# Fitting an antibody Fv to a DUF2019 domain

The residue to know on this target is a helical arginine, just past a short loop, which the starting antibody meets with two glutamates. The target is a DUF2019 domain-containing protein from Bacillales, and the binder is an Fv.

Target: MELEKIIKNCIESAIEYGVSAYEVVVNSRKTNKLYDKQYKNFKFLKKHPNGVEALFHLLEHPNLYVRYTSAIHLLSVNEKEAKEVILAVASLSESLNFDSYYLLEEWDNGNLKEYYS

Starting Fv: VH: EVQLVQSGAEVKKPGASVKVSCKASGYTFTDLEMHWVRQAPGQGLEWIGGIDLEDGETKYRQKFQGRVTMTADTSTSTVYMELSSLRSEDTAVYYCARDAEDPEYGTRVEGLGVWGQGTLVTVSS VL: DVQVTQSPSSLSASVGDRVTITCRSSQSVLKFLKFNGLSWYLHKPGKAPQLLIYEISNRASGVPDRFSGSGSGTDFTLTISSLQPEDFATYYCMQDDTEPSTFGQGTKVEIK

All structures and outcomes here are computed predictions, with nothing measured. Numbering runs sequentially along each chain. Binder residues are marked heavy or light, and unmarked residues belong to the target. Each mutant is made from, and compared with, the best design so far, which I call the working design.

## CDR-H3 and its neighbours around S28 and R29

I'd call heavy R108Q with light F35I neutral for predicted binding. Heavy R108, in CDR-H3, rests against that arginine, R29, and makes main-chain hydrogen bonds with S28 and R29. Glutamine keeps the packing and the S28 bond. In CDR-L1, light F35 covers V26, S28 and T31, while the smaller isoleucine covers only S28 and keeps the backbone bond to N32. Light D96 gains a salt bridge to R29, so gains may offset losses. The starting Fv remains the working design.

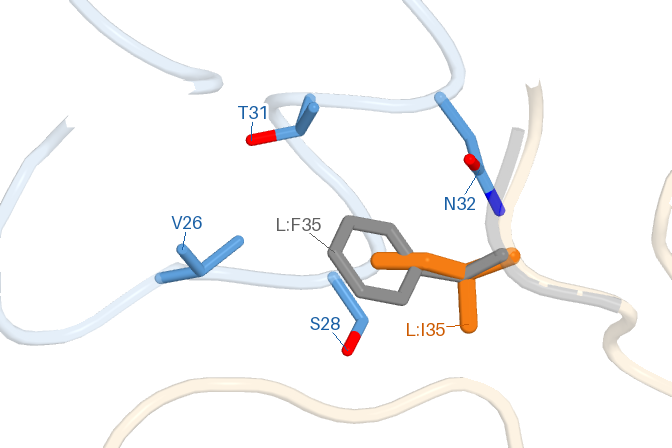
Light F35I beside target V26, S28, T31 and N32, with the old side chain gray, the new one orange and target residues blue. Each close-up shows one of several predicted models, with close polar atoms joined by dashes; only those that persist from model to model count as bonds in the text.

Heavy R108E is worth a look, because it reverses a charge and hardly moves predicted binding. Like glutamine, glutamate lies against R29 and keeps the main-chain bond to S28. It forms no salt bridge with R29, although light D96 again does. I infer that charge matters little at this position, and the replacement is not kept.

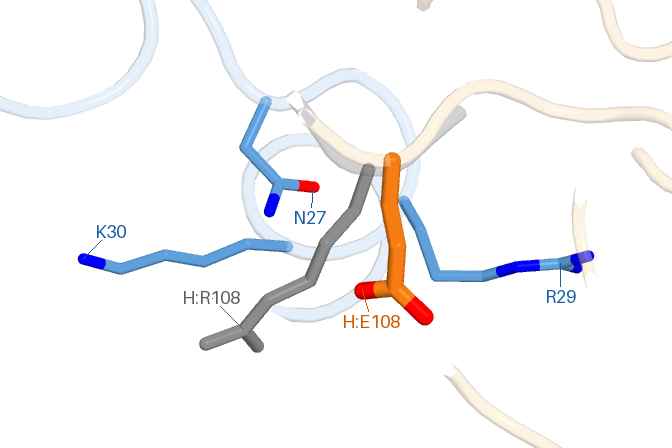
Heavy R108E with target N27, R29 and K30.

According to the prediction, heavy E110Q with light E55M makes the binder no better or worse at holding the target. Heavy Q110 gives up the salt bridge to R29 but still packs there, still hydrogen-bonds to N32, and adds a backbone bond to S28. In CDR-L2, methionine loses the hydrogen bond from light E55 to S28. Heavy Y105 also leaves V25, while light D96 pairs with R29, perhaps in compensation. Neither replacement is carried forward.

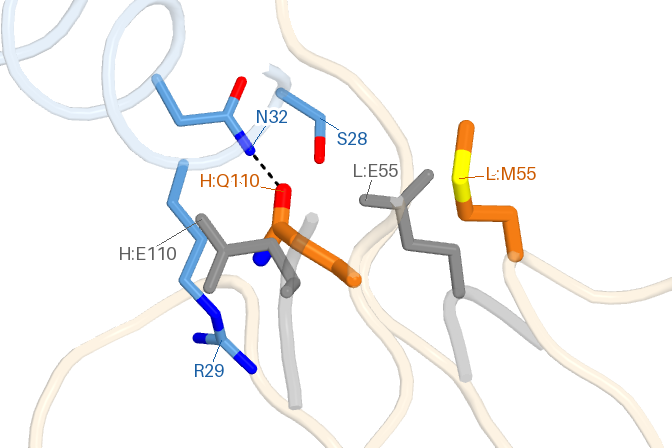
Heavy E110Q and light E55M with target S28, R29 and N32.

I'd call heavy G111A a big loser for predicted binding. This CDR-H3 glycine has no steady contact with the target, and the alanine version cannot be placed on the target with confidence, so contacts don't explain the result. The loop may need a backbone shape that favors glycine, or may lack room for a methyl group. Glycine stays.

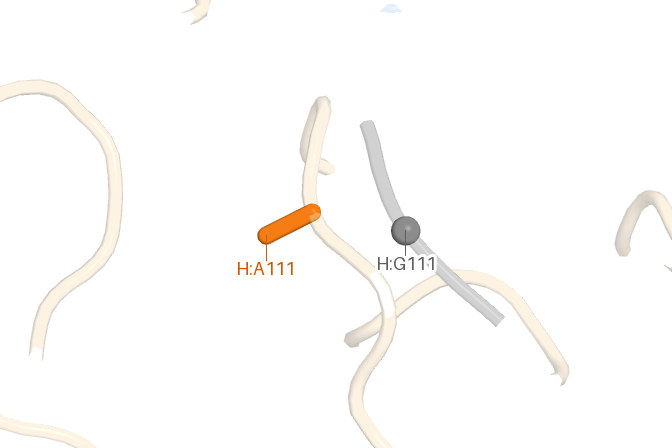
Heavy G111A, with no target residue near enough to draw.

The pair heavy R108T and light E55Q is worth a look, because it leaves modelled binding about where it was. Threonine preserves the packing on R29 and backbone hydrogen bonding with S28 and R29, and light Q55 bonds to S28 as the glutamate does. Heavy E110 loses its salt bridge to R29 as light D96 gains one. The same target residues stay engaged, which may be why so little changes, and the pair is set aside.

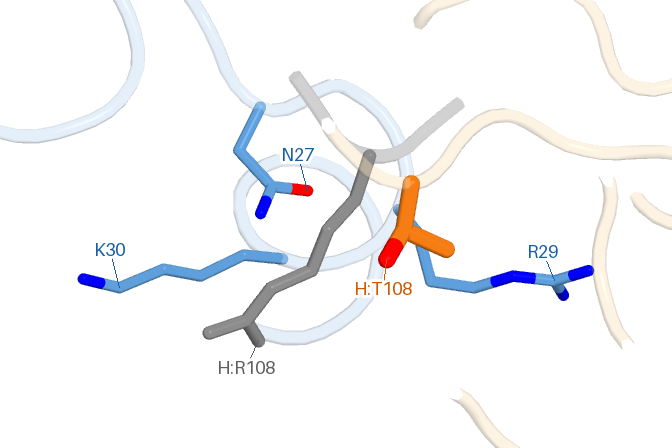
Heavy R108T with target N27, R29 and K30.

## CDR-L1 against the helices

According to the prediction, light F32L leaves the binder about equally good at holding the target. The phenylalanine lies across Y102, L103, E106 and L112. Leucine keeps the first two and trades the others for target D99. An aromatic ring seems dispensable on this patch, though leucine offers no advantage and is not adopted.

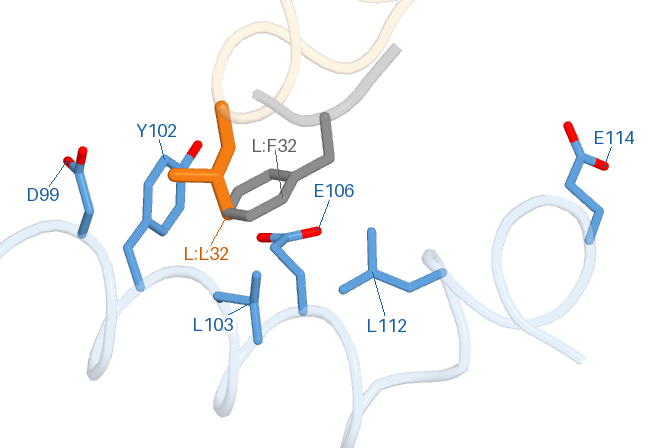
Light F32L with target D99, Y102, L103, E106, L112 and E114.

I'd call the combination of heavy R108Q, light L33G and light F35I a winner for predicted binding. Light G33 loses the leucine's packing against Y35 but keeps its backbone hydrogen bond to Y17. Light I35 touches S28 and T31 and still bonds to N32, heavy Q108 holds S28 and R29, and the salt bridge from light D96 to R29 appears.

The other two replacements are neutral together in the first mutant, which points to light L33G as the difference, at least in their company. Losing a contact hardly explains a gain, so my guess is that glycine lets CDR-L1 settle with less strain. All three enter the working design.

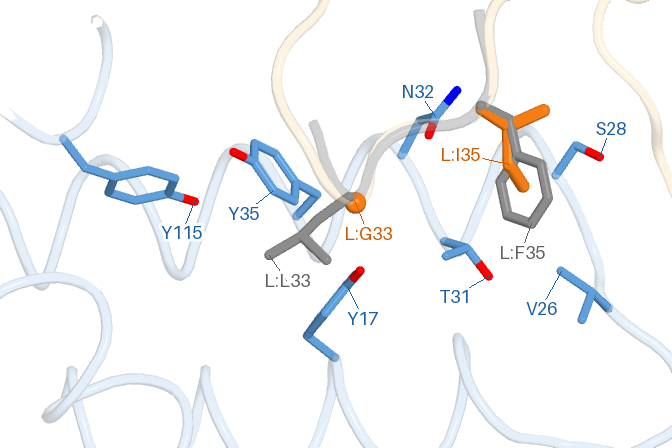
Light F35I and light L33G with target Y17, V26, S28, T31, N32, Y35 and Y115.

## The charged and polar stretch from S28 to K33

Heavy D52Q is instructive, because it impairs predicted binding. The CDR-H2 aspartate forms a salt bridge with K33, and glutamine reduces that to a hydrogen bond. With no other contact changing, the likely reading is that this lysine is better served by a negative charge than by a longer, neutral amide. The aspartate stays.

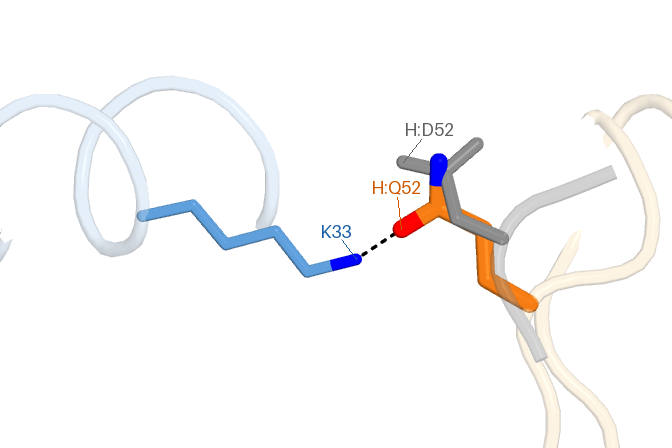
Heavy D52Q with target K33.

According to the prediction, heavy E33Y with heavy E110Q makes the binder better at holding the target. In CDR-H1, tyrosine gives up salt bridges to R29 and K33 and simply packs against R29. Heavy Q110 also gives up a bridge to R29, but keeps its other contacts and now packs on N32 as well as bonding to it. Meanwhile, heavy D55 and heavy E57 gain salt bridges to K33.

An arginine's flat head suits an aromatic neighbour, and R29 already has light D96 as a counter-charge, so shedding two acids may ease crowding of like charges. Neither replacement is tested alone, so the credit belongs to the pair. Both join the working design.

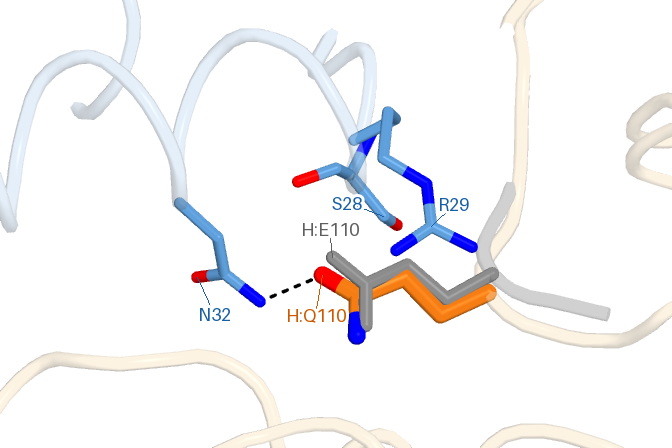
Heavy E110Q with target S28, R29 and N32.

I'd call light I35N a loser for computed binding. Asparagine still touches S28 and even adds a hydrogen bond to it, but the backbone bond to N32 disappears. Phenylalanine and isoleucine both support that bond, which suggests that a hydrophobic side chain seats this part of the loop better. A polar amide would also cost more to strip of water. Isoleucine is retained.

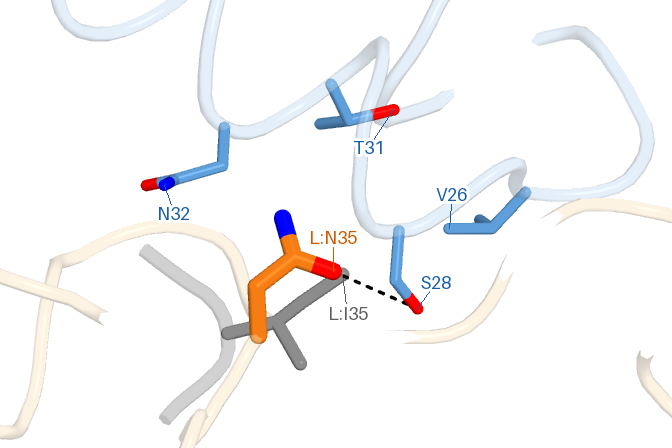
Light I35N with target V26, S28, T31 and N32.

Heavy D31S is worth a look, because it removes an acid without shifting predicted binding. Neither aspartate nor serine at this CDR-H1 position holds a lasting contact with the target, and the only addition is a hydrogen bond from heavy Q108 to N27. Unlike heavy D52, this charge has no target partner to lose. The working design is unchanged.

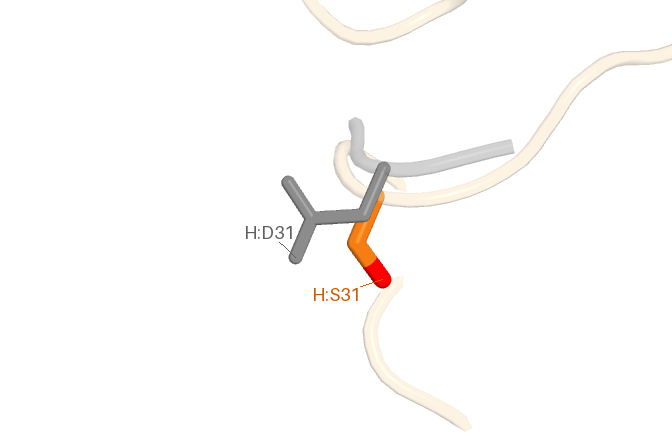
Heavy D31S, with no target residue within drawing range.

According to the prediction, heavy D55S, heavy Q108I and light F32M together make the binder worse at holding the target. Serine drops the salt bridge to K33. Isoleucine gains a main-chain bond to V26 but no longer lies against R29. Methionine covers the same four residues as the phenylalanine, yet loses a backbone bond that the working design makes to E114. Any of these could contribute, and this mutant cannot separate them. None is kept.

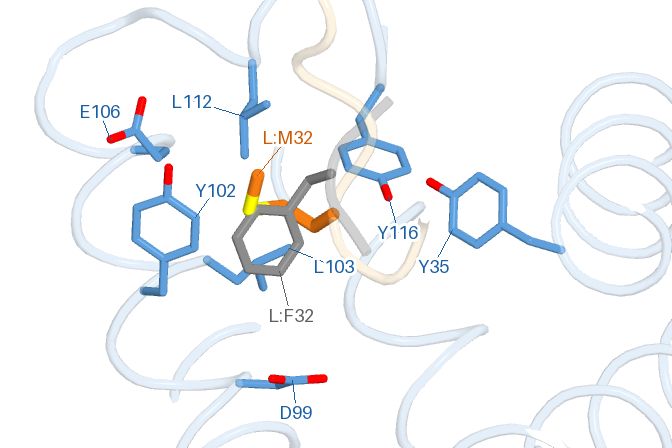
Light F32M with target Y35, D99, Y102, L103, E106, L112 and Y116.

I'd call heavy Q108I on its own a loser for predicted binding. Again it gains the V26 bond and loses R29, while heavy Y105 comes off V25 and heavy T107 loses its hydrogen bond to the V26 backbone. Arginine, glutamine, glutamate and threonine all keep the R29 packing from this position, so I suspect that isoleucine shifts the loop unfavorably. Branching alone is a weak explanation, since threonine branches too. This replacement could account for the previous loss, though that doesn't clear its two companions. Glutamine stays.

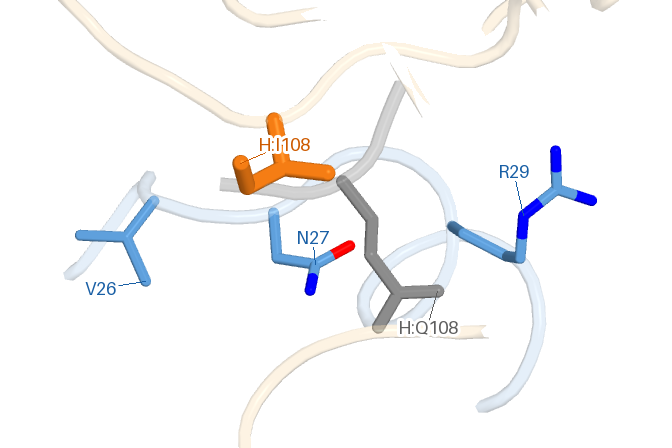
Heavy Q108I with target V26, N27 and R29.

## The helical patch under CDR-L1 and the rim by S28

Light F32P is worth a look, because it greatly improves predicted binding. Proline gives up packing on Y102 and E106 and the backbone bond to E114. It keeps L103, L112 and the backbone bond to Y35, and reaches Y115. Its neighbours also come into play, with light V29 against E114 and light L30 against E106 and L112.

Proline offers a compact nonpolar ring and restricts the backbone. Since leucine here is neutral, albeit in an earlier background, I infer that the gain comes from the shape of the loop more than from a smaller side chain. Light F32P goes into the working design.

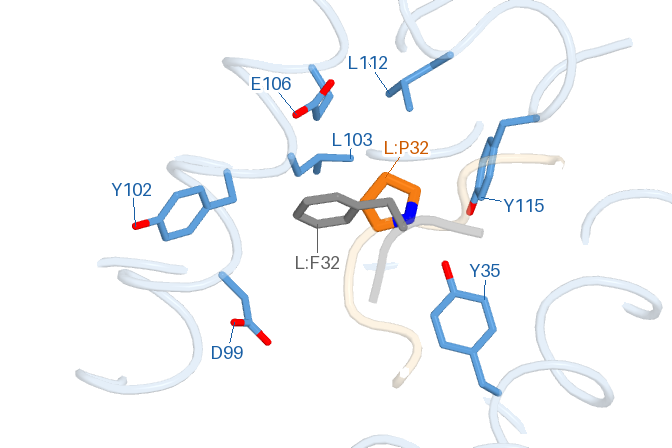
Light F32P with target Y35, D99, Y102, L103, E106, L112 and Y115.

According to the prediction, heavy V109L makes the binder no better or worse at holding the target. Valine only grazes S28, and leucine does the same. The extra carbon apparently finds nothing more to rest against, so valine remains.

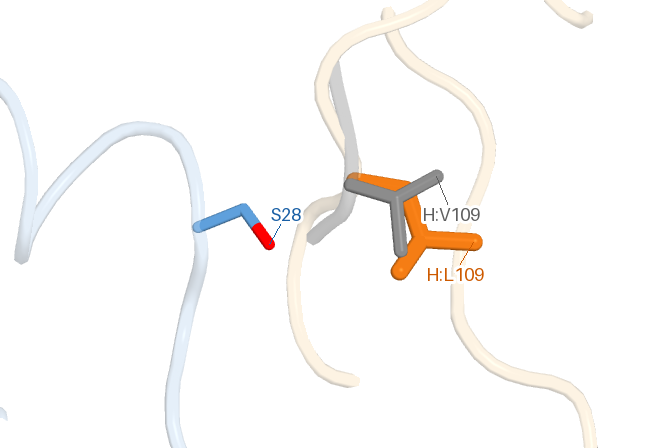
Heavy V109L with target S28.

I'd call light K34N a loser for predicted binding, by a wide margin. Lysine does two jobs here, lying along N32 and Y35 and forming a salt bridge with D36. The short, neutral asparagine does neither. Although the loop picks up some other contacts, light V29 leaves E114 and light K31 leaves Y39 and Y115. The lysine's reach and charge probably help anchor CDR-L1, and it stays.

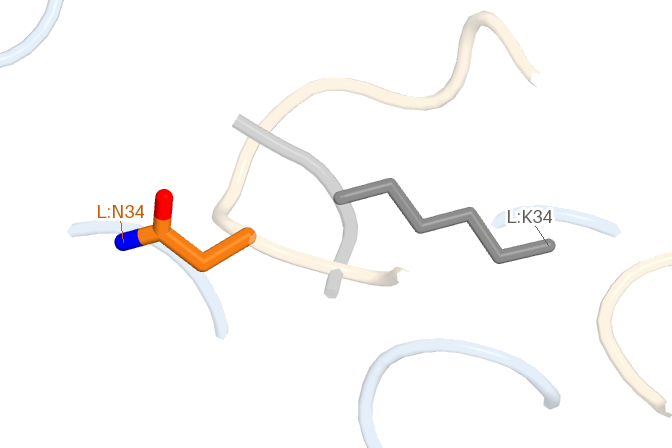
Light K34N, with the old binder laid onto the new pose and no target residue close enough to draw.

Light L30Q is worth a look, because it rearranges several contacts with little effect on expected binding. Glutamine exchanges the leucine's packing on E106 and L112 for a hydrogen bond to Y102. Light P32 gains Y102 and E106, while light V29 loses E114 and light K31 loses Y35 and its salt bridge to D36. This stretch seems to have more than one comparable way to sit, and the leucine is kept.

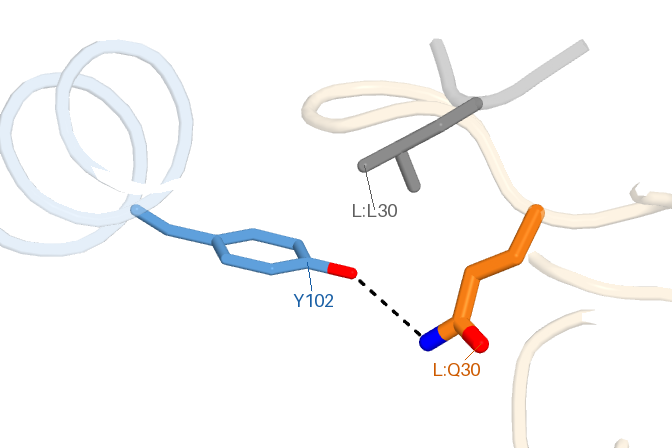
Light L30Q with target Y102, the old binder laid onto the new pose.

## The interface as a whole

The best design overall carries heavy E33Y, R108Q and E110Q together with light F32P, L33G and F35I. It is predicted to bind far better than the starting Fv, and its interface is modelled with confidence.

Final Fv: VH: EVQLVQSGAEVKKPGASVKVSCKASGYTFTDLYMHWVRQAPGQGLEWIGGIDLEDGETKYRQKFQGRVTMTADTSTSTVYMELSSLRSEDTAVYYCARDAEDPEYGTQVQGLGVWGQGTLVTVSS VL: DVQVTQSPSSLSASVGDRVTITCRSSQSVLKPGKINGLSWYLHKPGKAPQLLIYEISNRASGVPDRFSGSGSGTDFTLTISSLQPEDFATYYCMQDDTEPSTFGQGTKVEIK

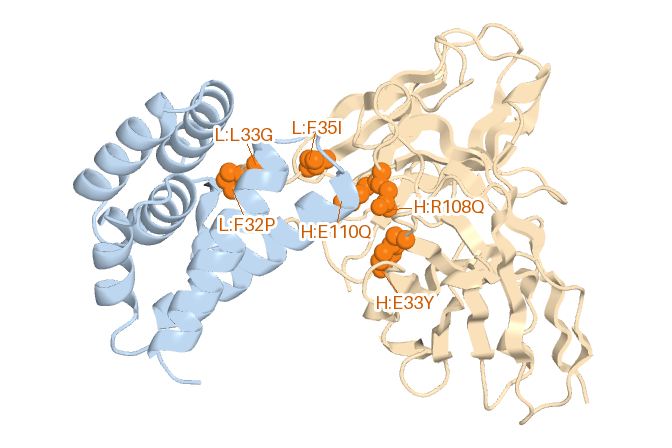
The whole final complex, with the target pale blue, the binder pale orange and the side chains that differ from the start as orange spheres.

Around R29, the predictions favor a mix of packing and charge. Heavy Y33, Q108 and Q110 lie against the arginine, heavy H35 hydrogen-bonds to it, and heavy D99 and light D96 supply salt bridges. The target's lysines are met by CDR-H2 acids, with heavy D52, D55 and E57 on K33 and heavy E54 on K30. Of those acids, only heavy D52 is tested alone.

In CDR-L1, the predictions favor proline at light 32 against L103, L112 and Y115, glycine at light 33, lysine at light 34 to reach D36, and a hydrophobic side chain at light 35 over S28. Light 30, heavy 31 and heavy 109 tolerate the replacements tried.

The predictions argue against alanine in place of heavy G111, isoleucine at heavy 108, a neutral amide at heavy 52, and asparagine at light 34 or 35. The largest predicted losses come from replacing heavy G111 and light K34, so I would protect those first.